The binder covers a surface on p53 and DNA damage-regulated protein 1 where helices lie beside a pair of strands joined by a short loop. The strands present aromatic side chains and an open backbone edge, the loop carries an acidic residue, and the helices mix charged and hydrophobic groups.

Target sequence: MDILPVLEERERIADEILTDKLAIVDYDRKRNSNREALNKLKKELKNESKVWINLGDMFIRMEKDKVQTLVNKDQQHLDSEISKLHENMKEKSTRLEQIEKGNIERMGGFNLKPIEAKDIYNITRMK

Starting binder, a nanobody (VHH): QLQLVESGGGLVQAGGSLRLSCTASGSTDYMGWFRQGPGKEREFVAVIRTSDGRTYYVDSVKGRFTISRDNAKNTLYLQMNSLKSEDTAVYYCAAIKYGSILLEYWGKGTRVTVSS

Folding the sequences together gives this model.
């Protein structure tokens, strides 16, 4: 029995889980920056009608109400993307557990502890 | 808290040159220069993207002003050549912190006076 394809599939799934986790961290940073911007628009910039923002490679002056709309839409997008990544991570964790159960059966009942969701979390934190 | 400190302003004759500096206390995605002339609203002058050095200028200063950045010193520069009396203003350094779209960090400004 050749176990190399099984080990390669385990590593591939683990790498995908790590990639998803890093994307969540990045999206969460953007979500926090957007929350801070919305707070400033409501408080420190309460009396301003226009504000300066960056859209791509340039600064433009835009109506505050339009900026609030753009940032709120981006927040909704980021929330959706984070939710999708969490679901993807759960699915991939389940597949990794299934692969480990198959390995135990193929190895003739060696006393190997199955991988649990808690163990996957610890593995993805080790860089 | 991002802190911005400008320097280099002064009195210069028309046609002359002046170089402004701005030191940032932390990481930025973009840094730029704005100016406010007597009785006028603050206006955009130039911006540089920290990651790759891409620049953009308002038309009235193209070919005369050059924005640049020293990454090691975290310092922004504005080289102003062929100065005109209409360039007289308080020049402000401004910055966008990582991940933000809102321009919320400003220096106190440095005064540039161009005499005819």
């Amino acid at each position: 029995m050749d176990i190399l394809p099984v080990l390669e599939e385990r590593e591939r799934i683990a790498d995908e889980i790590l990639t998803d986790k890093l994307a969540i961290v990045d999206y969460d940073r953007k979500r926090n920056s957007n929350r801070e911007a919305l707070n400033k628009l409501k408080k420190e910039l309460k009396n301003e009608s226009k504000v300066w923002i960056n859209l791509g490679d340039m600064f433009i002056r835009m109506e505050k109400d339009k900026v609030q709309t753009l940032v709120n839409k981006d927040q909704q997008h980021l929330d959706s993307e984070i939710s999708k990544l969490h679901e993807n991570m759960k699915e991939k964790s389940t597949r990794l557990e299934q692969i480990e159960k198959g390995n135990i059966e193929r190895m003739g009942g060696f006393n190997l502890k199955p991988i649990e969701a808690k163990d996957i979390y610890n593995i993805t934190r080790m860089k | 808290q991002l802190q911005l400190v400008e320097s280099g302003g002064g009195l210069v004759q028309a046609g002359g040159s002046l170089r402004l500096s701005c030191t940032a206390s932390g990481s930025t995605d973009y840094m730029g220069w704005f100016r406010q002339g007597p009785g006028k609203e603050r206006e955009f002058v130039a911006v540089i993207r920290t990651s790759d050095g891409r620049t953009y200028y308002v038309d009235s200063v193209k070919g005369r002003f050059t924005i640049s950045r020293d990454n090691a010193k975290n310092t922004l520069y504005l080289q102003m050549n062929s100065l005109k009396s209409e360039d007289t203003a308080v020049y402000y350094c401004a910055a966008i912190k990582y991940g933000s779209i809102l321009l919320e960090y400003w220096g106190k400004g440095t005064r540039v006076t161009v005499s005819s």

All structures and binding effects here are computed predictions, not experimental findings. Residues are numbered sequentially along each chain rather than by an antibody scheme, and every mutation is in the binder.

In the starting model, binder Phe34, Phe44 and Trp106 gather around target Trp52, with the two phenylalanines also touching target Phe59. The binder's CDR3 loop reaches across the helices and pairs with a strand, forming backbone hydrogen bonds from its Ile101 and Leu103 to target Asn54 and Trp52.

## Gly99→Gln and Ser100→Met

Gly99→Gln with Ser100→Met is a predicted gain for binding over the starting design. The two small residues only graze target Ser33. Gln99 instead rests on target Lys30 and hydrogen-bonds to it through its own backbone, while Met100 lies across target Ser33, Glu36 and Ala37. The longer side chains probably cover helix surface that was out of reach, though this variant cannot divide the credit. Both are carried forward.

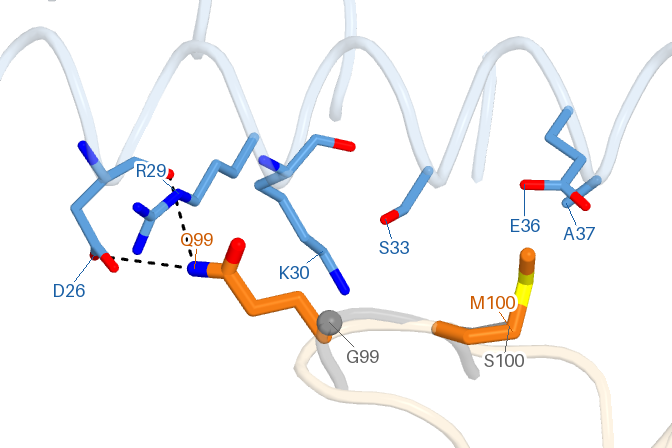
Gly99→Gln and Ser100→Met, with old side chains in gray, new ones in orange, and target residues including Lys30, Ser33, Glu36 and Ala37 in blue. These views use one predicted model apiece and draw its polar contacts as dashes; some don't hold up in repeat predictions, and the text doesn't count them.

## Tyr56→Trp

The bottom line on Tyr56→Trp is poorer predicted binding than the best design so far. Tyrosine both touches and hydrogen-bonds to target Asp57, whereas tryptophan only touches it. Binder Phe44 also loses contact with target Phe59. The larger ring apparently does not make up for the lost hydrogen bond, and Tyr56 stays.

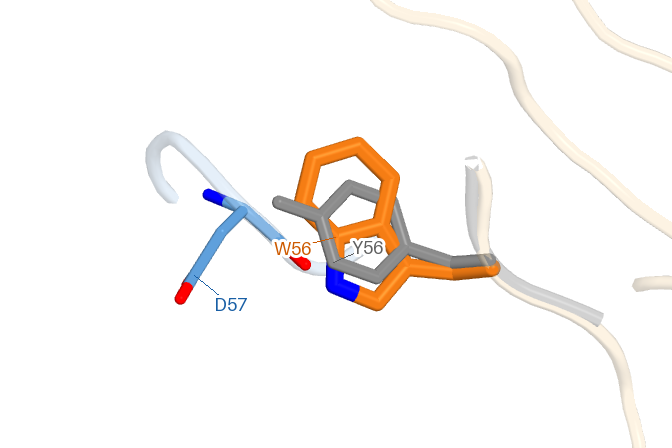
Tyr56→Trp beside target Asp57.

## Ile101→Ser

After Ile101→Ser, the binder is expected to show a large loss in affinity. Isoleucine sits against target Ile53 and Val71 while its backbone pairs with target Asn54. With serine, the binder cannot be placed reliably, so there are no new contacts to examine. A small polar group presumably cannot replace a hydrophobic anchor between strand and helix. Ile101 is retained.

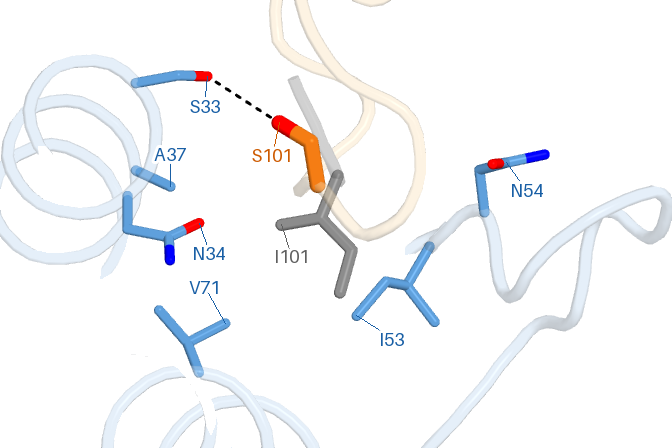
Ile101→Ser among target Ala37, Ile53, Asn54 and Val71.

## Met100→Ser and Leu102→Ile

The computed consequence of Met100→Ser with Leu102→Ile is greatly weakened binding. In the best design so far, Met100 covers target Ser33, Glu36 and Ala37, and Leu102 nestles among target Ala37, Leu41 and Val51. The variant gives no trustworthy bound structure. Lost helix coverage, a poor fit for isoleucine's branching, or both could be responsible. Neither mutation is kept.

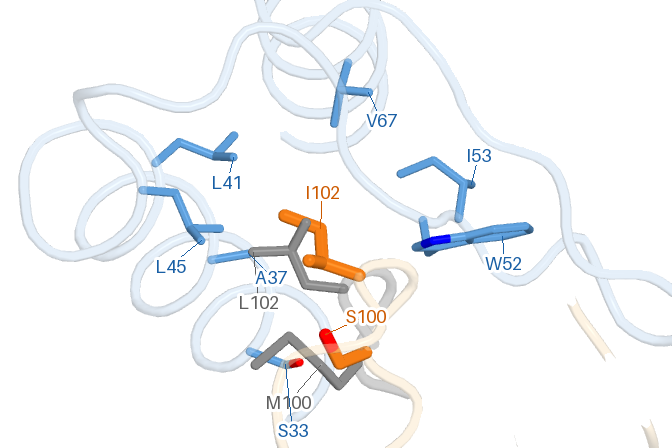
Met100→Ser and Leu102→Ile with target Ser33, Ala37, Leu41 and Trp52.

## Tyr30→Phe

There is reason to expect that Tyr30→Phe makes binding weaker. Removing the hydroxyl removes a hydrogen bond to the backbone of target Gly56, and the ring leaves target Phe59 while still touching Asn54 and Gly56. Contacts shift elsewhere too, including new ones from binder Lys97 and Tyr105 to target Glu36. The target loop seems to favor a ring that can hydrogen-bond, and the mutation is dropped.

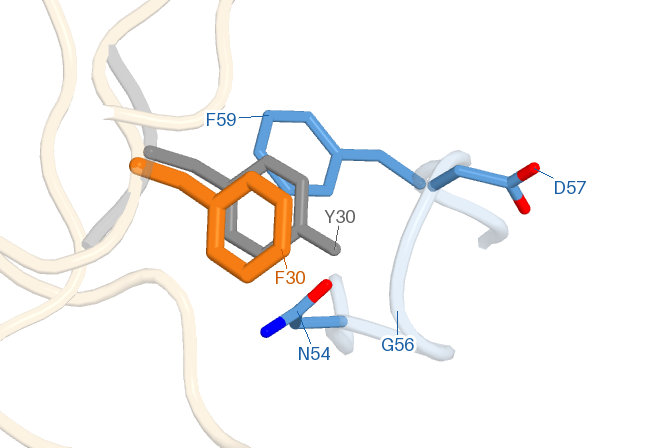
Tyr30→Phe near target Asn54, Gly56, Asp57 and Phe59.

## Leu103→Val

For the Leu103→Val variant, the predicted verdict is stabilizing for binding. Valine keeps leucine's backbone hydrogen bond with target Trp52 and its contacts with target Trp52 and Phe59, and also touches target Ile53. Side chains branched at the β-carbon favor extended backbones, which may suit this strand pairing. Val103 joins the best design so far.

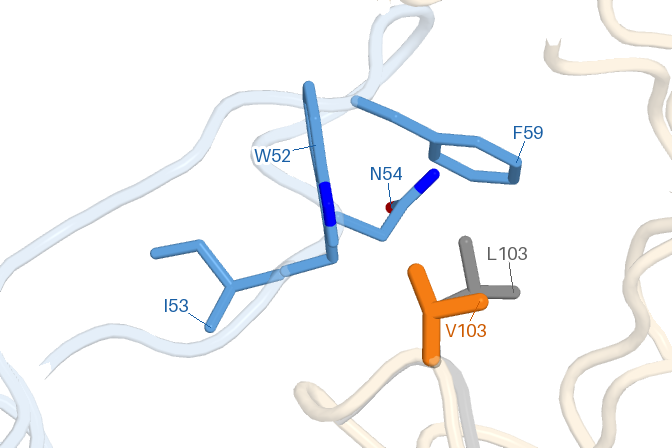
Leu103→Val against target Trp52, Ile53 and Phe59.

## Val103→Phe

Val103→Phe is a modelled loss for binding. Phenylalanine meets the same target residues as valine, but its neighbors change: binder Phe34 and Ile96 come away from target Phe59, and binder Tyr30 switches hydrogen-bond partners. The ring may crowd this cluster, and reaching target Ile53 is evidently not enough. Val103 stays.

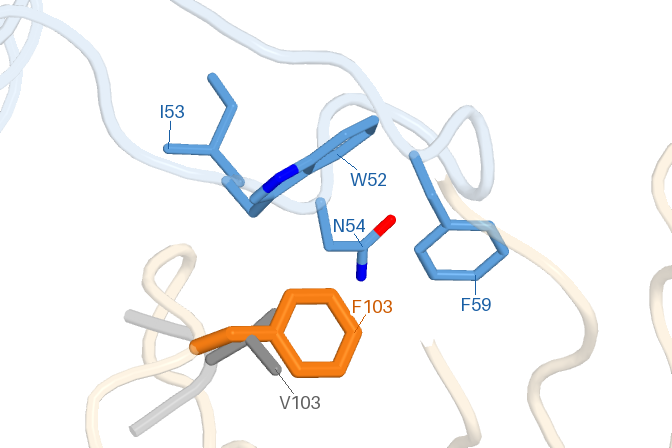
Val103→Phe against target Trp52, Ile53 and Phe59.

## Ile101→Val and Leu102→Tyr

Ile101→Val with Leu102→Tyr comes down to much poorer predicted binding. The original pair fills a hydrophobic patch formed by target Ala37, Leu41, Val51, Ile53 and Val71, and the variant has no dependable placement on the target. Shortening one side chain while enlarging the next may spoil a close fit, but the two effects cannot be separated. Both mutations are discarded.

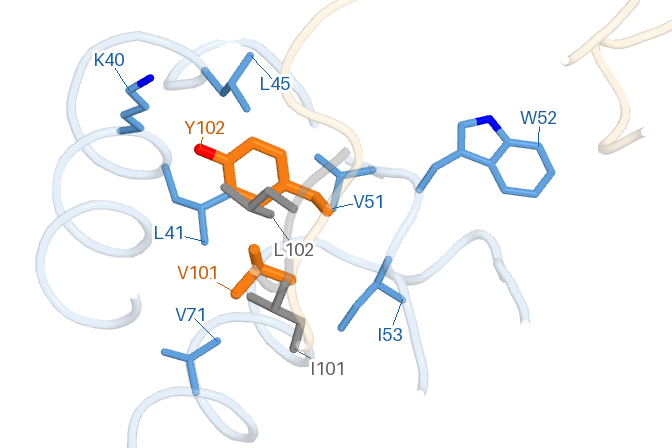
Ile101→Val and Leu102→Tyr with target Leu41, Val51, Ile53 and Val71.

## Tyr98→Leu

After Tyr98→Leu, predicted affinity is about level with the best design so far. In that design's model, Tyr98 engages target Ser33 through a backbone hydrogen bond. Leucine merely brushes Ser33, while binder Gln99 gains a hydrogen bond to the backbone of target Asp26. The ring seems to contribute little in this setting, or the changes offset each other. Tyr98 remains.

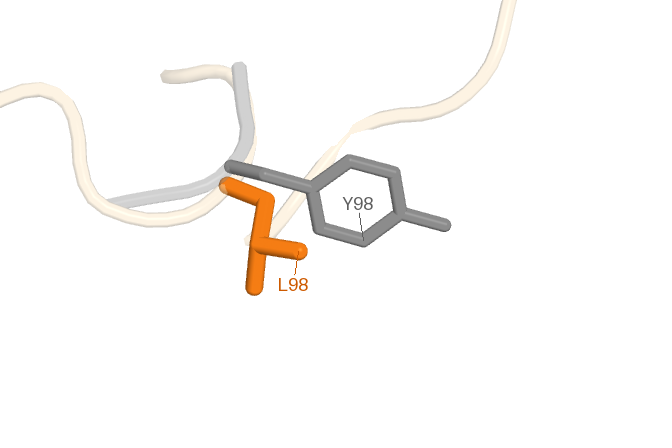
Tyr98→Leu, with no target residue near enough to be drawn.

## Tyr30→His

Tyr30→His results in strengthened binding in the prediction. Both rings lie against target Asn54 and Phe59, but histidine hydrogen-bonds to Asn54, where tyrosine bonds to the backbone of target Gly56. A compact ring that can donate or accept a hydrogen bond plausibly matches the asparagine amide better. His30 is carried forward.

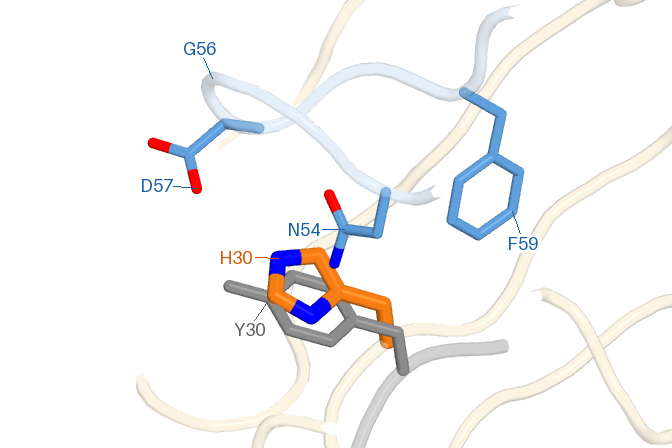
Tyr30→His near target Asn54, Gly56 and Phe59.

## Ile96→Asn

Ile96→Asn can be expected to make binding stronger. Isoleucine simply touches target Asn54, whereas asparagine keeps that contact and adds a hydrogen bond, probably giving the amide a more suitable partner. Farther away, binder Gln99 gains hydrogen bonds to target Asp26 and contact with target Arg29, although binder Tyr98 and Leu102 let go of target Ser33 and Val51, respectively. Asn96 is adopted.

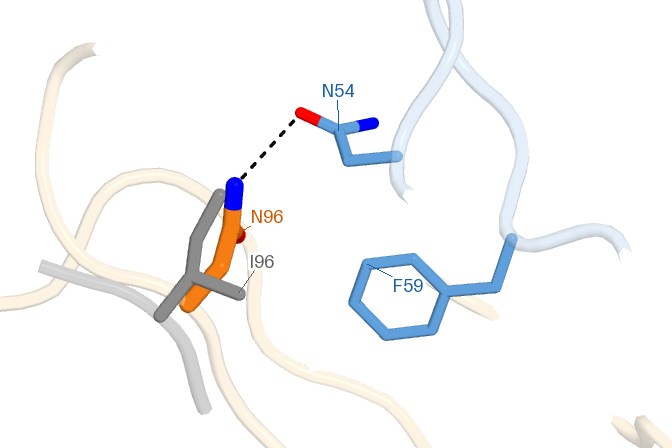
Ile96→Asn beside target Asn54 and Phe59.

## His30→Tyr and Gln99→Gly

This variant, His30→Tyr with Gln99→Gly, is computed to be destabilizing for binding. Tyrosine lacks histidine's hydrogen bond to target Asn54. Glycine makes just a backbone hydrogen bond to target Lys30, giving up glutamine's bonds to target Asp26 and its packing along Arg29 and Lys30. Either reversion could account for the loss, and His30 and Gln99 both stay.

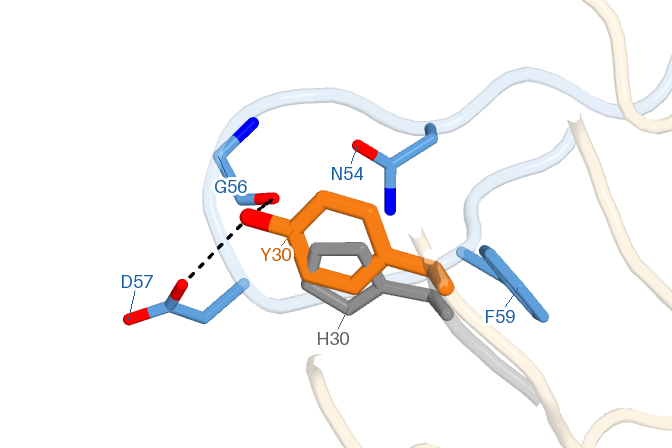
His30→Tyr near target Asn54, Gly56 and Phe59.

## Val103→Ile

Val103→Ile is predicted to be roughly binding-neutral. Isoleucine preserves valine's backbone pairing and packing, and extends to target Asn54 with no clear benefit. Both residues are β-branched, which supports the idea that shape matters more here than added contact. Val103 is kept.

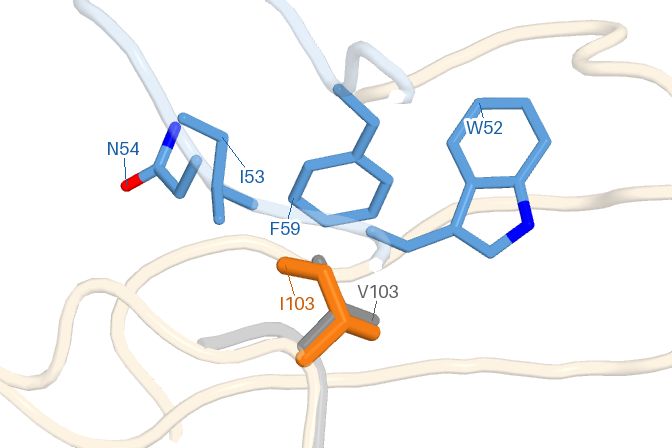
Val103→Ile against target Trp52, Ile53, Asn54 and Phe59.

## Val47→Tyr

The upshot of Val47→Tyr is poorer modelled binding. Valine touches only target Phe59, while tyrosine also reaches target Asp57 and Met58 and hydrogen-bonds to the backbone of target Gly56. However, binder Arg49 loses its salt bridge to Asp57, and binder His30 loses the bond it makes to Gly56 in the best design so far. The bulky ring appears to displace interactions worth more than those it adds, so Val47 stays.

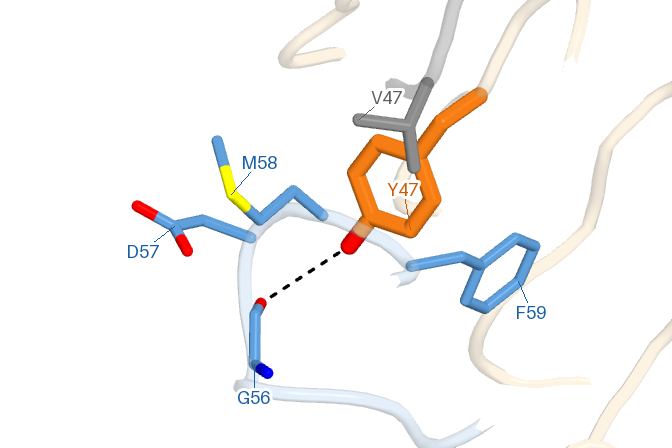
Val47→Tyr alongside target Gly56, Asp57, Met58 and Phe59.

## Met100→Phe

After Met100→Phe, expected affinity falls far below that of the best design so far. Methionine lies over target Ser33, Glu36 and Ala37, but phenylalanine finds no lasting contact, and neighboring binder Gln99 loses its hold on target Asp26 and Arg29. A rigid ring probably cannot follow the helix surface as a flexible chain does. Met100 is retained.

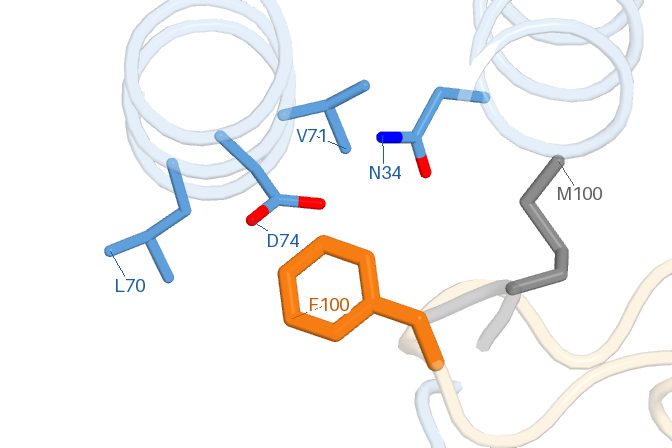
Met100→Phe, with the old binder laid onto the new pose, near target Asn34, Leu70, Val71 and Asp74.

## Met100→Ser

The predicted consequence of Met100→Ser is weakened binding. Serine only skims target Ser33 and Asn54, so the likely cost is methionine's packing on the helix. The loss is milder than when Leu102→Ile accompanies it, hinting that isoleucine does harm of its own, although the surrounding designs differ. Met100 stays.

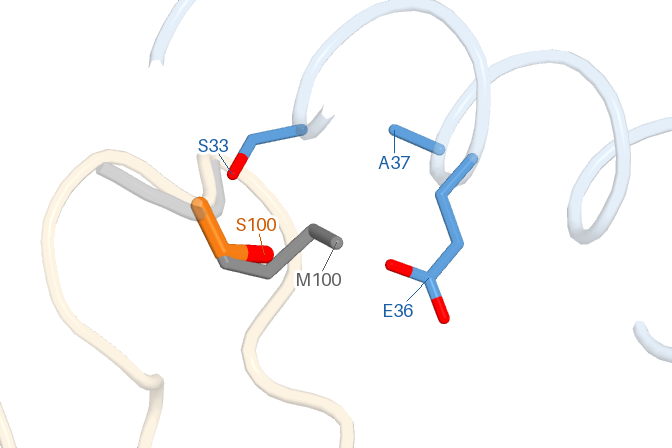
Met100→Ser over target Ser33, Glu36 and Ala37.

## Gln99→Ser

There are grounds to expect that Gln99→Ser makes binding much weaker. Glutamine spans target Asp26, Arg29 and Lys30 with hydrogen bonds and packing, while serine holds nothing consistently. Binder Tyr98 also loses target Asp26, and binder Ile101 loses target Val71. Serine is probably too short, but length alone does not explain why the drop exceeds that of the variant combining Gly99 with Tyr30. Gln99 remains.

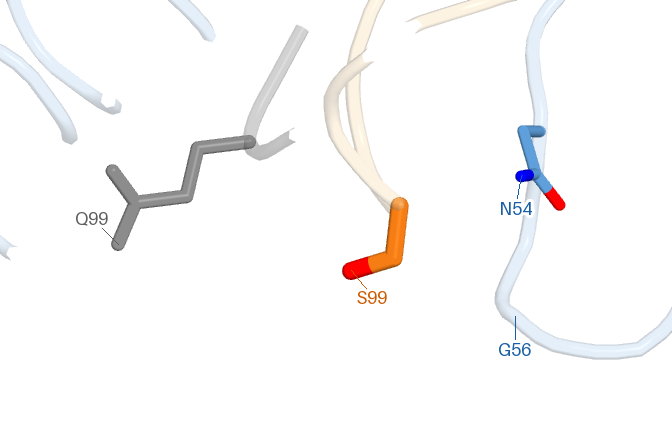
Gln99→Ser, with the old binder laid onto the new pose, near target Asn54 and Gly56.

## Asn96→Ser and Val103→Leu

The computed verdict on Asn96→Ser with Val103→Leu is destabilizing for binding. Serine still hydrogen-bonds to target Asn54 but no longer packs against it, leucine gives up target Ile53, and binder Arg49 loses its salt bridge with target Asp57. The result agrees with the earlier preference for valine, leaving serine's share unknown. Neither mutation is kept.

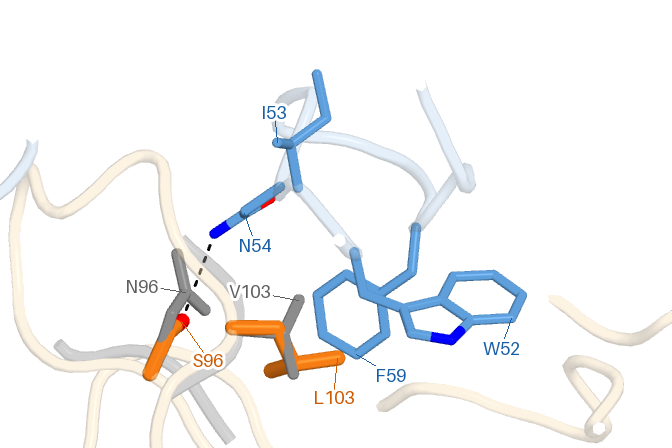
Asn96→Ser and Val103→Leu with target Trp52, Ile53, Asn54 and Phe59.

## What this target wants

The best design overall carries Tyr30→His, Ile96→Asn, Gly99→Gln, Ser100→Met and Leu103→Val. It is predicted to bind far better than the starting design, and its interface is modelled with confidence.

Final sequence: QLQLVESGGGLVQAGGSLRLSCTASGSTDHMGWFRQGPGKEREFVAVIRTSDGRTYYVDSVKGRFTISRDNAKNTLYLQMNSLKSEDTAVYYCAANKYQMILVEYWGKGTRVTVSS

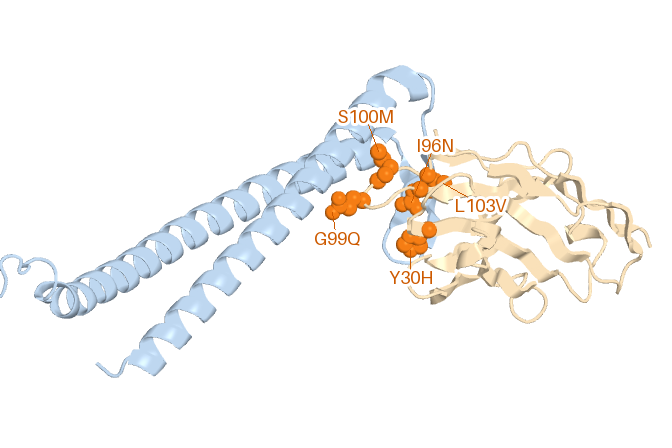
The whole final complex, with the target in pale blue, the binder in pale orange and side chains that differ from the start as orange spheres.

The predictions favor a binder whose CDR3 pairs with the target's strand edge while gripping the adjacent helices. That means a β-branched valine or isoleucine at binder position 103 and a hydrophobic anchor at Ile101, probably aided by Leu102, which is only ever changed in combination. Along the helix they favor long, flexible side chains: polar Gln99 to reach target Asp26, and Met100 to cover target Ser33, Glu36 and Ala37.

Around target Asn54, they favor compact hydrogen-bonding partners such as binder His30 and Asn96. They also appear to reward keeping binder Phe34 and Phe44 on target Trp52 and Phe59, and binder Arg49 on target Asp57. They argue against serine at binder positions 99 to 101, phenylalanine at 30, and bulkier aromatic replacements at 47, 56, 100 and 103, where added size comes with the loss of neighboring contacts.